Mutating a nanobody against nucleoid-associated protein CEE35_06130

The target is the bacterial nucleoid-associated protein CEE35_06130.

Target sequence: MIPDVSKLLRQFQKIQGEMKKVQEELAKEEVNGSSGGGMVEVTINGKFEVVDVRIEKKLLKGDDAEMLEDLILAAVNSAMSKVQELIKERLGQITGGLQLPGMGIPGLFG

Starting nanobody, numbered sequentially along the chain: QVQLVESGGGLVQVGGSLRLSCVVSGSVSRIVGMGWYRQAPGKRREMVADIDYDGSTDYAGSVKGRFTISRDNAKKTSYLQMNNVKPEDTGVYYCRLVSLDDYWGQGTQVTVSS

Predicted starting complex, target first:
């Protein structure tokens, strides 16, 4: 039926508009990732910008640059996973749990 | 996958000694530290002793001078020597492995009887 197609198009356009609003709100939110029992912490916002890195001084006095590099990598990945989950949760609230084409994460990176 | 298995728990008389062991199985790329935590009934889990990658140790005030943490890197094993035990030492003791992520054992019961 032609009216049914029009309903679907309007719903899709509403969802797209709300997603843009959520992106702007997410830019103000931050998450923390960590590694080594908290010896390295990384803070990322909803725009995927790293806004803080904290490293325990004990790690800097050591001689093992590879351990430090692995801990930083793990903390960044932990933070990335958390911000991706935050975004997924917020998009789910807008779509009511519906999975729609074009709702992928890459559009949120800008 | 990484697993931690505690052993050595059991019943011990006040003033006695007990030695706990924690064996790490599986592949772990970076060991930042190992530690022991305990949980008494109705209380939250608390740190007992830590040993870091550089050999530095730290202890809860309540066990200082009585407990000793050590490790054997070749055996991938952590030890907690508990001397002069007290009734407040009763609880479930958990091994902790600090790596890129944290790993916990299943726990071993220690009961101090008078």
């Amino acid at each position: 039926m032609i009216p049914d197609v029009s309903k679907l198009l309007r719903q899709f356009q509403k969802i797209q508009g709300e997603m843009k609003k959520v992106q702007e709100e997410l830019a103000k939110e931050e998450v923390n990732g960590s590694s080594g029992g908290g010896m390295v912490e990384v803070t990322i916002n909803g725009k995927f910008e790293v806004v803080d890195v904290r490293i325990e001084k004990k790690l800097l006095k050591g001689d093992d640059a590879e351990m430090l590099e692995d801990l930083i990598l793990a903390a960044v990945n932990s933070a990335m996973s958390k911000v991706q989950e935050l975004i997924k949760e917020r998009l789910g609230q807008i779509t009511g749990g519906l999975q729609l084409p074009g709702m992928g994460i890459p559009g949120l990176f800008g | 996958q990484v697993q931690l298995v505690e052993s050595g728990g059991g019943l011990v008389q006040v003033g006695g000694s007990l030695r706990l062991s924690c064996v790490v199985s599986g592949s772990v790329s970076r060991i930042v530290g190992m530690g022991w935590y305990r949980q008494a009934p109705g209380k939250r889990r608390e740190m007992v002793a830590d040993i870091d990658y550089d050999g530095s140790t730290d202890y809860a005030g309540s066990v200082k001078g009585r407990f000793t943490i050590s490790r054997d890197n070749a055996k991938k094993t952590s030890y907690l020597q508990m001397n002069n035990v007290k009734p407040e030492d009763t609880g479930v003791y958990y091994c902790r492995l600090v790596s890129l992520d944290d790993y916990w054992g299943q726990g071993t019961q220690v009961t101090v009887s008078s």

All structures and outcomes here are computed rather than measured, and changes in binding reflect how a structure prediction model rates each variant's interface.

1. What does R to Y at position 30, in the binder's CDR1, do? Result: The variant scores above the starting design and becomes the current lead. R30 forms salt bridges with the target's D64, E66 and D70 and lies against E66 and M67. Y30 gives up the charge pairs, rests on M67 and D70, and hydrogen-bonds to D70 and the E66 backbone. This helical patch seems to suit a ring with a polar tip better than a flexible positive side chain.

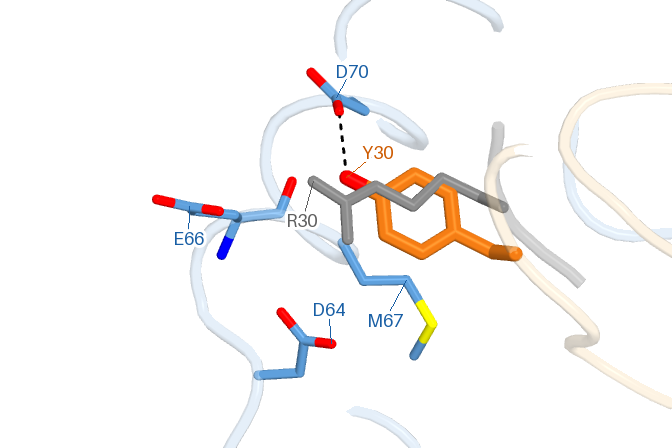
R to Y at position 30 near D64, E66, M67 and D70, with the old side chain gray, the new one orange and target residues blue. Here and below, any dashes link polar atoms that lie close in one sampled model; the text goes by what most predictions agree on, which may be fewer bonds.

2. How does the design respond to D to E at both position 54 in CDR2 and position 102 in CDR3? Result: It ranks about level, so neither mutation is kept. The aspartates only graze the target, whereas E54 hydrogen-bonds to the target's G62 backbone and E102 meets its G37. The binder's D52, however, loses its salt bridge to the target's K58 and its contact with M39, so gains and losses may cancel.

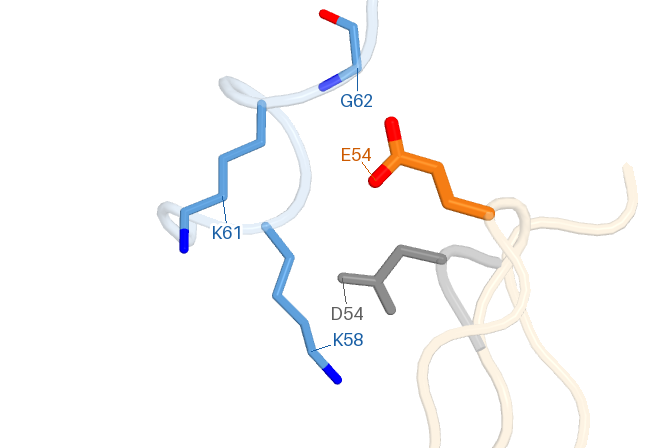
D to E at position 54, with the target's K58, K61 and G62.

3. What follows from I to L at position 31, D to M at position 52 and D to E at position 54? Result: The model finds this variant more likely to bind, and it becomes the current lead. M52 keeps the old aspartate's contacts with the target's M39 and K58 and adds L59, while the binder's D50 takes over the salt bridge to K58. E54 lies against the target's K61 and G62; position 31 makes no lasting contact with either side chain. A hydrophobic residue plausibly suits the M39 and L59 surface, but no mutation here is tested alone.

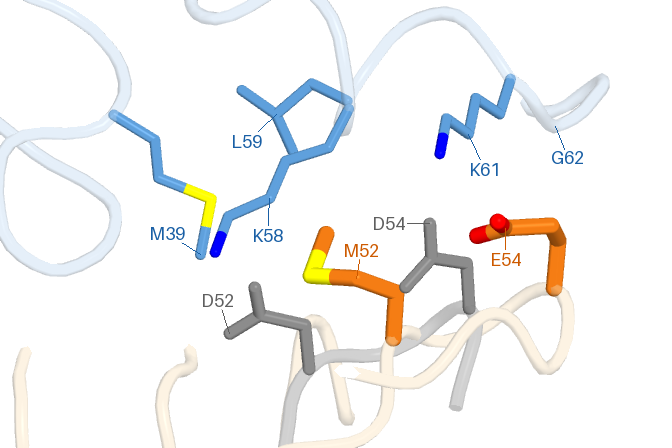
D to M at position 52 and D to E at position 54, with the target's M39, K58, L59, K61 and G62.

4. What is the effect of D to E at position 50, in CDR2? Result: The variant scores far below the current lead and is dropped. D50 pairs with the target's K58, but with E50 the model cannot place the nanobody reliably. The charge is unchanged, so the extra length may fit poorly in these surroundings.

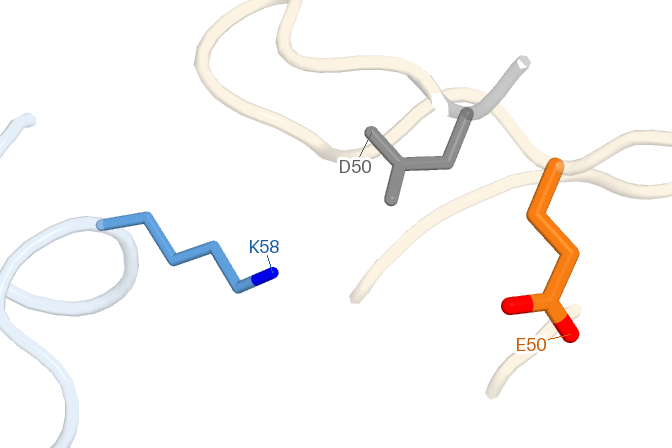
D to E at position 50, with the target's K58.

5. How does Y to R at position 30 fare in the current lead? Result: It ranks far lower and is not kept. Y30 rests on the target's M67 and hydrogen-bonds to D70, whereas the arginine variant has no dependable predicted arrangement. The starting design does dock with R30, so the mutations made since may increase reliance on the tyrosine.

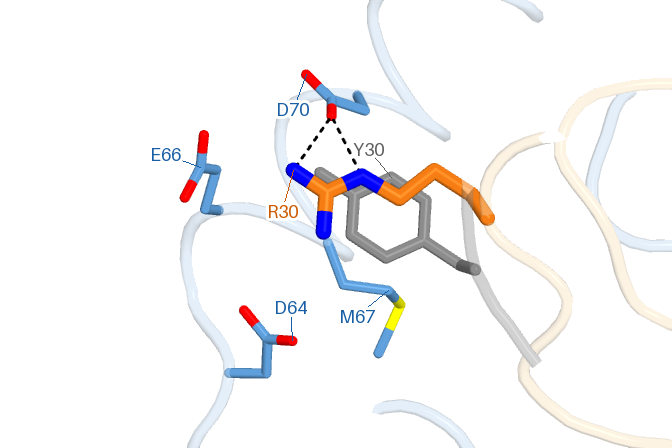
Y to R at position 30, with the target's D64, E66, M67 and D70.

6. What comes of V to I at position 32, Y to W at position 53 and S to G at position 56? Result: By the model, binding is much less likely, and all three are discarded. In the current lead, V32 touches the target's M67 and L71, Y53 sits against L59, G62 and M67, and S56 skims K61. The variant's placement is uncertain. Two larger side chains might crowd M67, though the cause cannot be assigned.

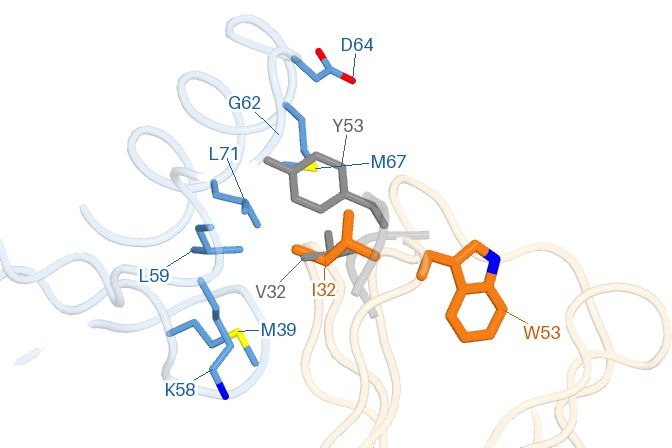
Y to W at position 53 and V to I at position 32, with target residues including L59, G62, M67 and L71.

7. What happens with S to R at position 99, in CDR3? Result: The variant falls far below the current lead, which stays. S99 only brushes the target's G36 and L71, yet R99 leaves the model without a trustworthy complex. A long, charged side chain may be hard to house beside the target's glycine-rich loop.

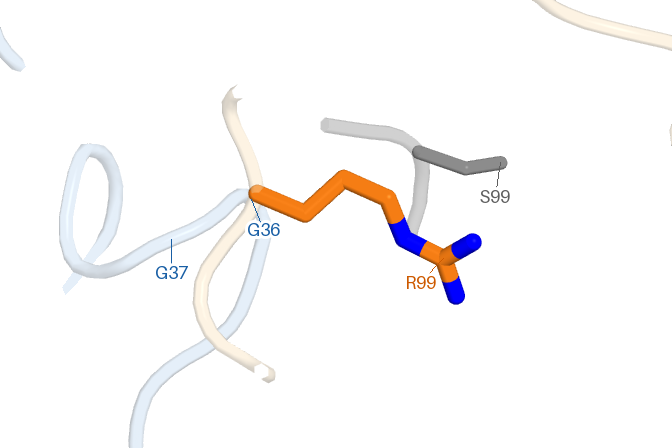
S to R at position 99, laid onto the earlier design's pose, with the target's G36 and G37.

8. Where do Y to H at position 30, Y to W at position 53 and D to Y at position 102 leave the design? Result: It ranks far lower, and none is carried forward. The mutations replace both tyrosines that meet the target's M67, along with an aspartate that hydrogen-bonds to its G37 backbone. No reliable docking emerges. W53 appears in two poorly ranked variants, but always with other changes.

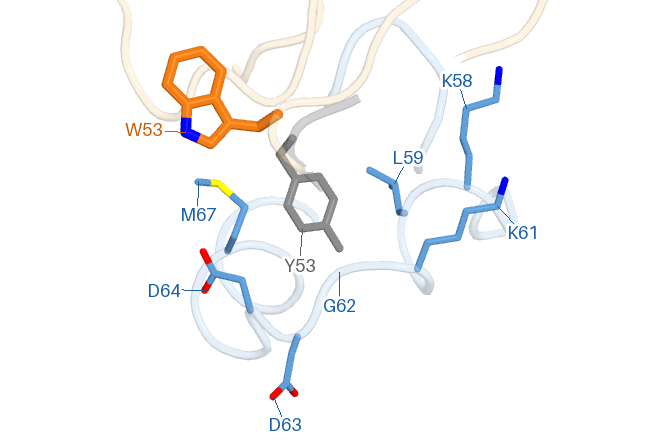
Y to W at position 53, with target residues including L59, G62 and M67.

9. What do E to G at position 54 and S to A at position 99 do together? Result: The pair scores far below the current lead and is set aside. E54 lies along the target's K61 and G62, while S99 hardly contacts the target. The variant cannot be positioned with confidence. Glycine removes a contacting side chain and may loosen CDR2, but alanine could also contribute.

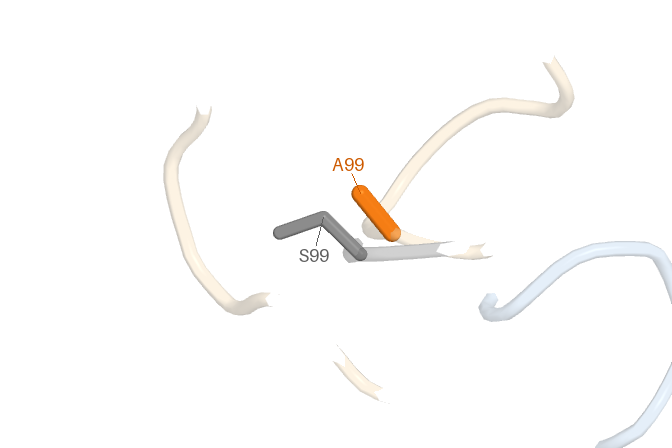
S to A at position 99, with no target residue close enough to be drawn.

10. How does the model rate D to R at position 50 with D to F at position 102? Result: It judges the variant far less likely to bind, so the current lead stands. Neither new side chain can reproduce the old interaction, D50's salt bridge with the target's K58 or D102's hydrogen bond to G37, and the docking is unresolved. Repulsion between R50 and K58 is a reasonable, unproven explanation.

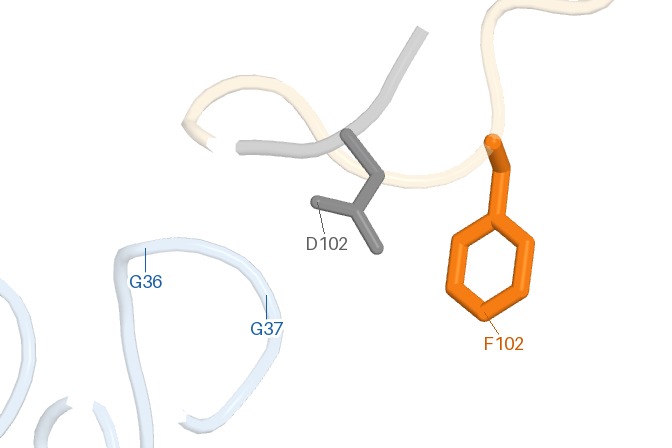
D to F at position 102, laid onto the earlier design's pose, with the target's G36 and G37.

11. What about G to L at position 33, in CDR1, with D to E at position 50? Result: This variant ranks higher and becomes the current lead. G33 has no stable contact, whereas L33 reaches M39 on a target strand. E50 preserves the salt bridge to the target's K58, though the binder's D102 loses its hydrogen bond to G37. Since E50 alone ranks far lower in trial 4, leucine makes the difference between those two variants, perhaps by filling space beside M39. Whether E50 adds anything is unknown.

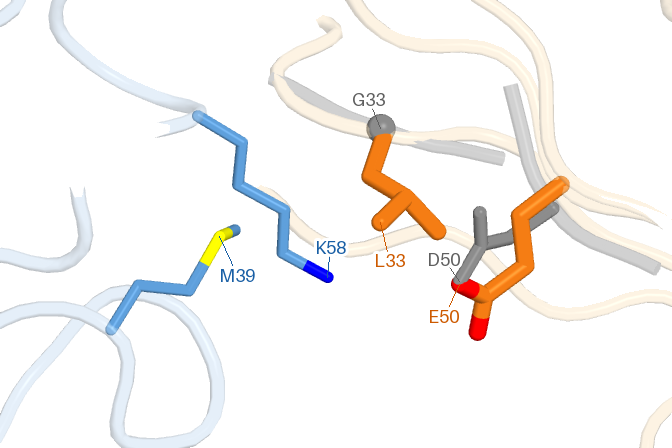
D to E at position 50 and G to L at position 33, with the target's M39 and K58.

12. What does Y to F at position 53 change? Result: The variant scores about even with the current lead and is not adopted. F53 loses the tyrosine's hydrogen bonds to the backbone of the target's L59 and G62 but still nestles against L59, G62 and M67. The ring therefore appears to matter more than the hydroxyl.

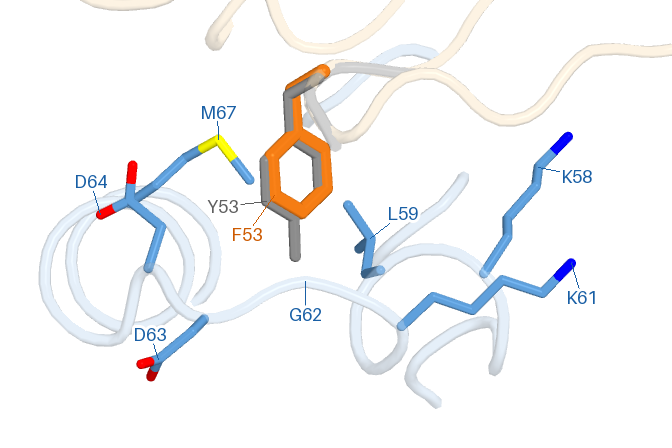
Y to F at position 53, with target residues including L59, G62 and M67.

13. How do Y to R at position 30 and M to I at position 52 fare together? Result: They score far below the current lead and are dropped. R30 touches the target's E66 and M67 and trades the hydrogen bond to D70 for a salt bridge. Branched I52 retains only K58, losing M39 and L59, and the binder's Y53 also leaves L59. The thinner hydrophobic packing may be costly, but arginine is unfavorable on its own in trial 5, so isoleucine's share is unclear.

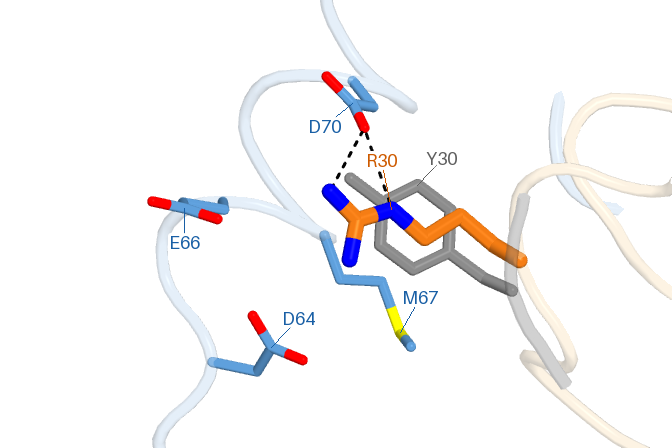
Y to R at position 30, with the target's D64, E66, M67 and D70.

14. What is the outcome of S to R at position 56, in CDR2? Result: The ranking is essentially unchanged, and serine stays. R56 lies against the target's K61, which S56 scarcely reaches, but the binder's E54 loses its own contact with that lysine. One contact seems simply to replace another.

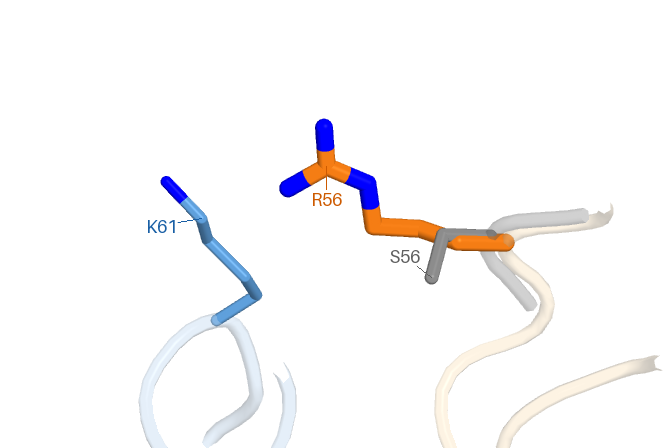
S to R at position 56, with the target's K61.

15. How does the design respond to Y to P at position 53? Result: It is less likely to bind, by the model, and tyrosine is retained. P53 holds none of the contacts with the target's L59, G62 and M67. Alongside trial 12, this suggests that the site needs a side chain with an aromatic ring's reach, although proline may also distort CDR2.

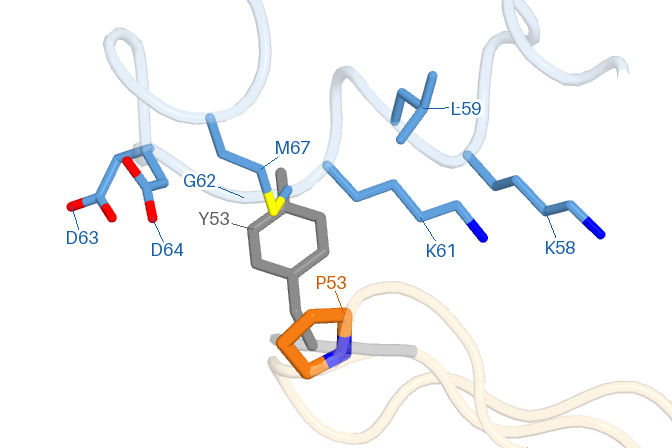
Y to P at position 53, with target residues including L59, G62 and M67.

16. What follows from L to M at position 33? Result: The two designs rank about equally, so leucine remains. M33 only grazes the target's M39, against which L33 sits firmly. Hydrophobic bulk here may count for more than that particular contact.

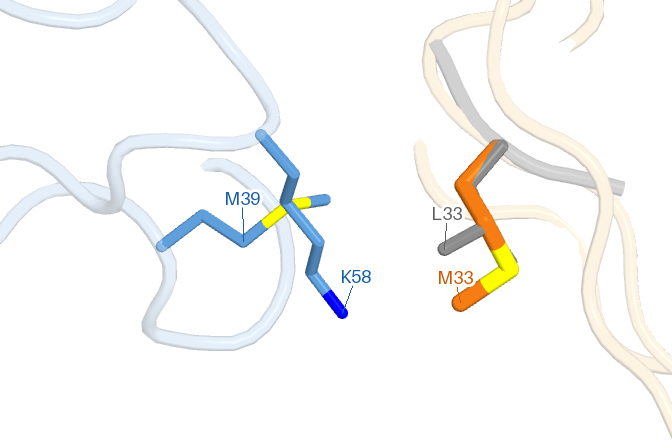
L to M at position 33, with the target's M39 and K58.

17. What happens with Y to Q at position 30 and L to D at position 33? Result: The variant ranks far lower, and both mutations are discarded. It lacks the ring that covers the target's M67 and D70 and the leucine beside M39, and the model settles on no convincing complex. Losing the ring or putting a charge next to methionine could each be responsible.

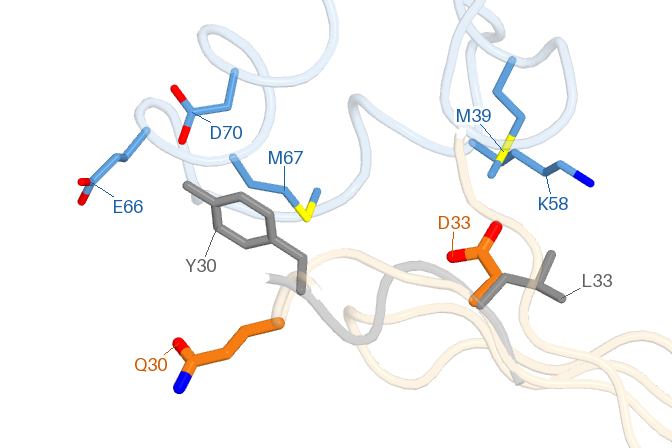
Y to Q at position 30 and L to D at position 33, laid onto the earlier design's pose, with target residues including M39, M67 and D70.

18. What does L to I at position 100, in CDR3, do? Result: It scores on a par with the current lead and is not taken up. Both residues press against the target's D70 and L71 and make a backbone-to-backbone hydrogen bond with G36. That bond needs no particular side chain, and the helix surface apparently accepts either shape.

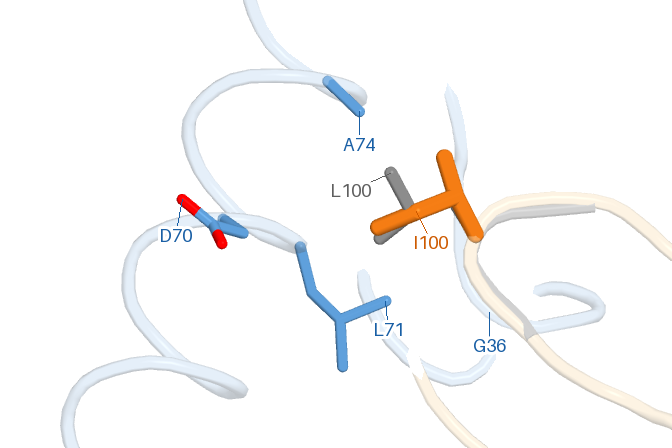
L to I at position 100, with the target's G36, D70, L71 and A74.

The best design overall comes from trial 11. It carries Y30, L31, L33, E50, M52 and E54, and ranks far higher than the start, with moderate confidence in its predicted interface.

Final sequence: QVQLVESGGGLVQVGGSLRLSCVVSGSVSYLVLMGWYRQAPGKRREMVAEIMYEGSTDYAGSVKGRFTISRDNAKKTSYLQMNNVKPEDTGVYYCRLVSLDDYWGQGTQVTVSS

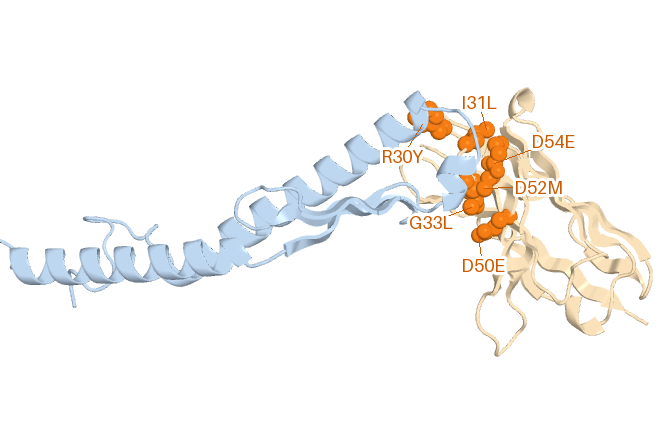
The whole final complex, with the target pale blue, the binder pale orange and side chains that differ from the start as orange spheres.

The predictions favor a binder that covers the target's M39, L59, M67 and L71 with hydrophobic and aromatic side chains. They prefer tyrosine at binder position 30, against M67 and D70, and tyrosine or phenylalanine at position 53, against L59, G62 and M67. Near M39, the best design uses methionine at position 52 and leucine at position 33, where methionine also serves. An acid at position 50 pairs with the target's K58, with glutamate favored only alongside a filled position 33. Leucine or isoleucine suits position 100, and the binder's V32, E54 and V98 complete the interface.

The predictions argue against arginine at positions 30 and 99, proline at position 53, and glutamate at position 50 while position 33 is glycine. Tryptophan at 53, arginine at 50, aspartate at 33, isoleucine at 52 and glycine at 54 also warrant caution, though each appears only in combination with other mutations.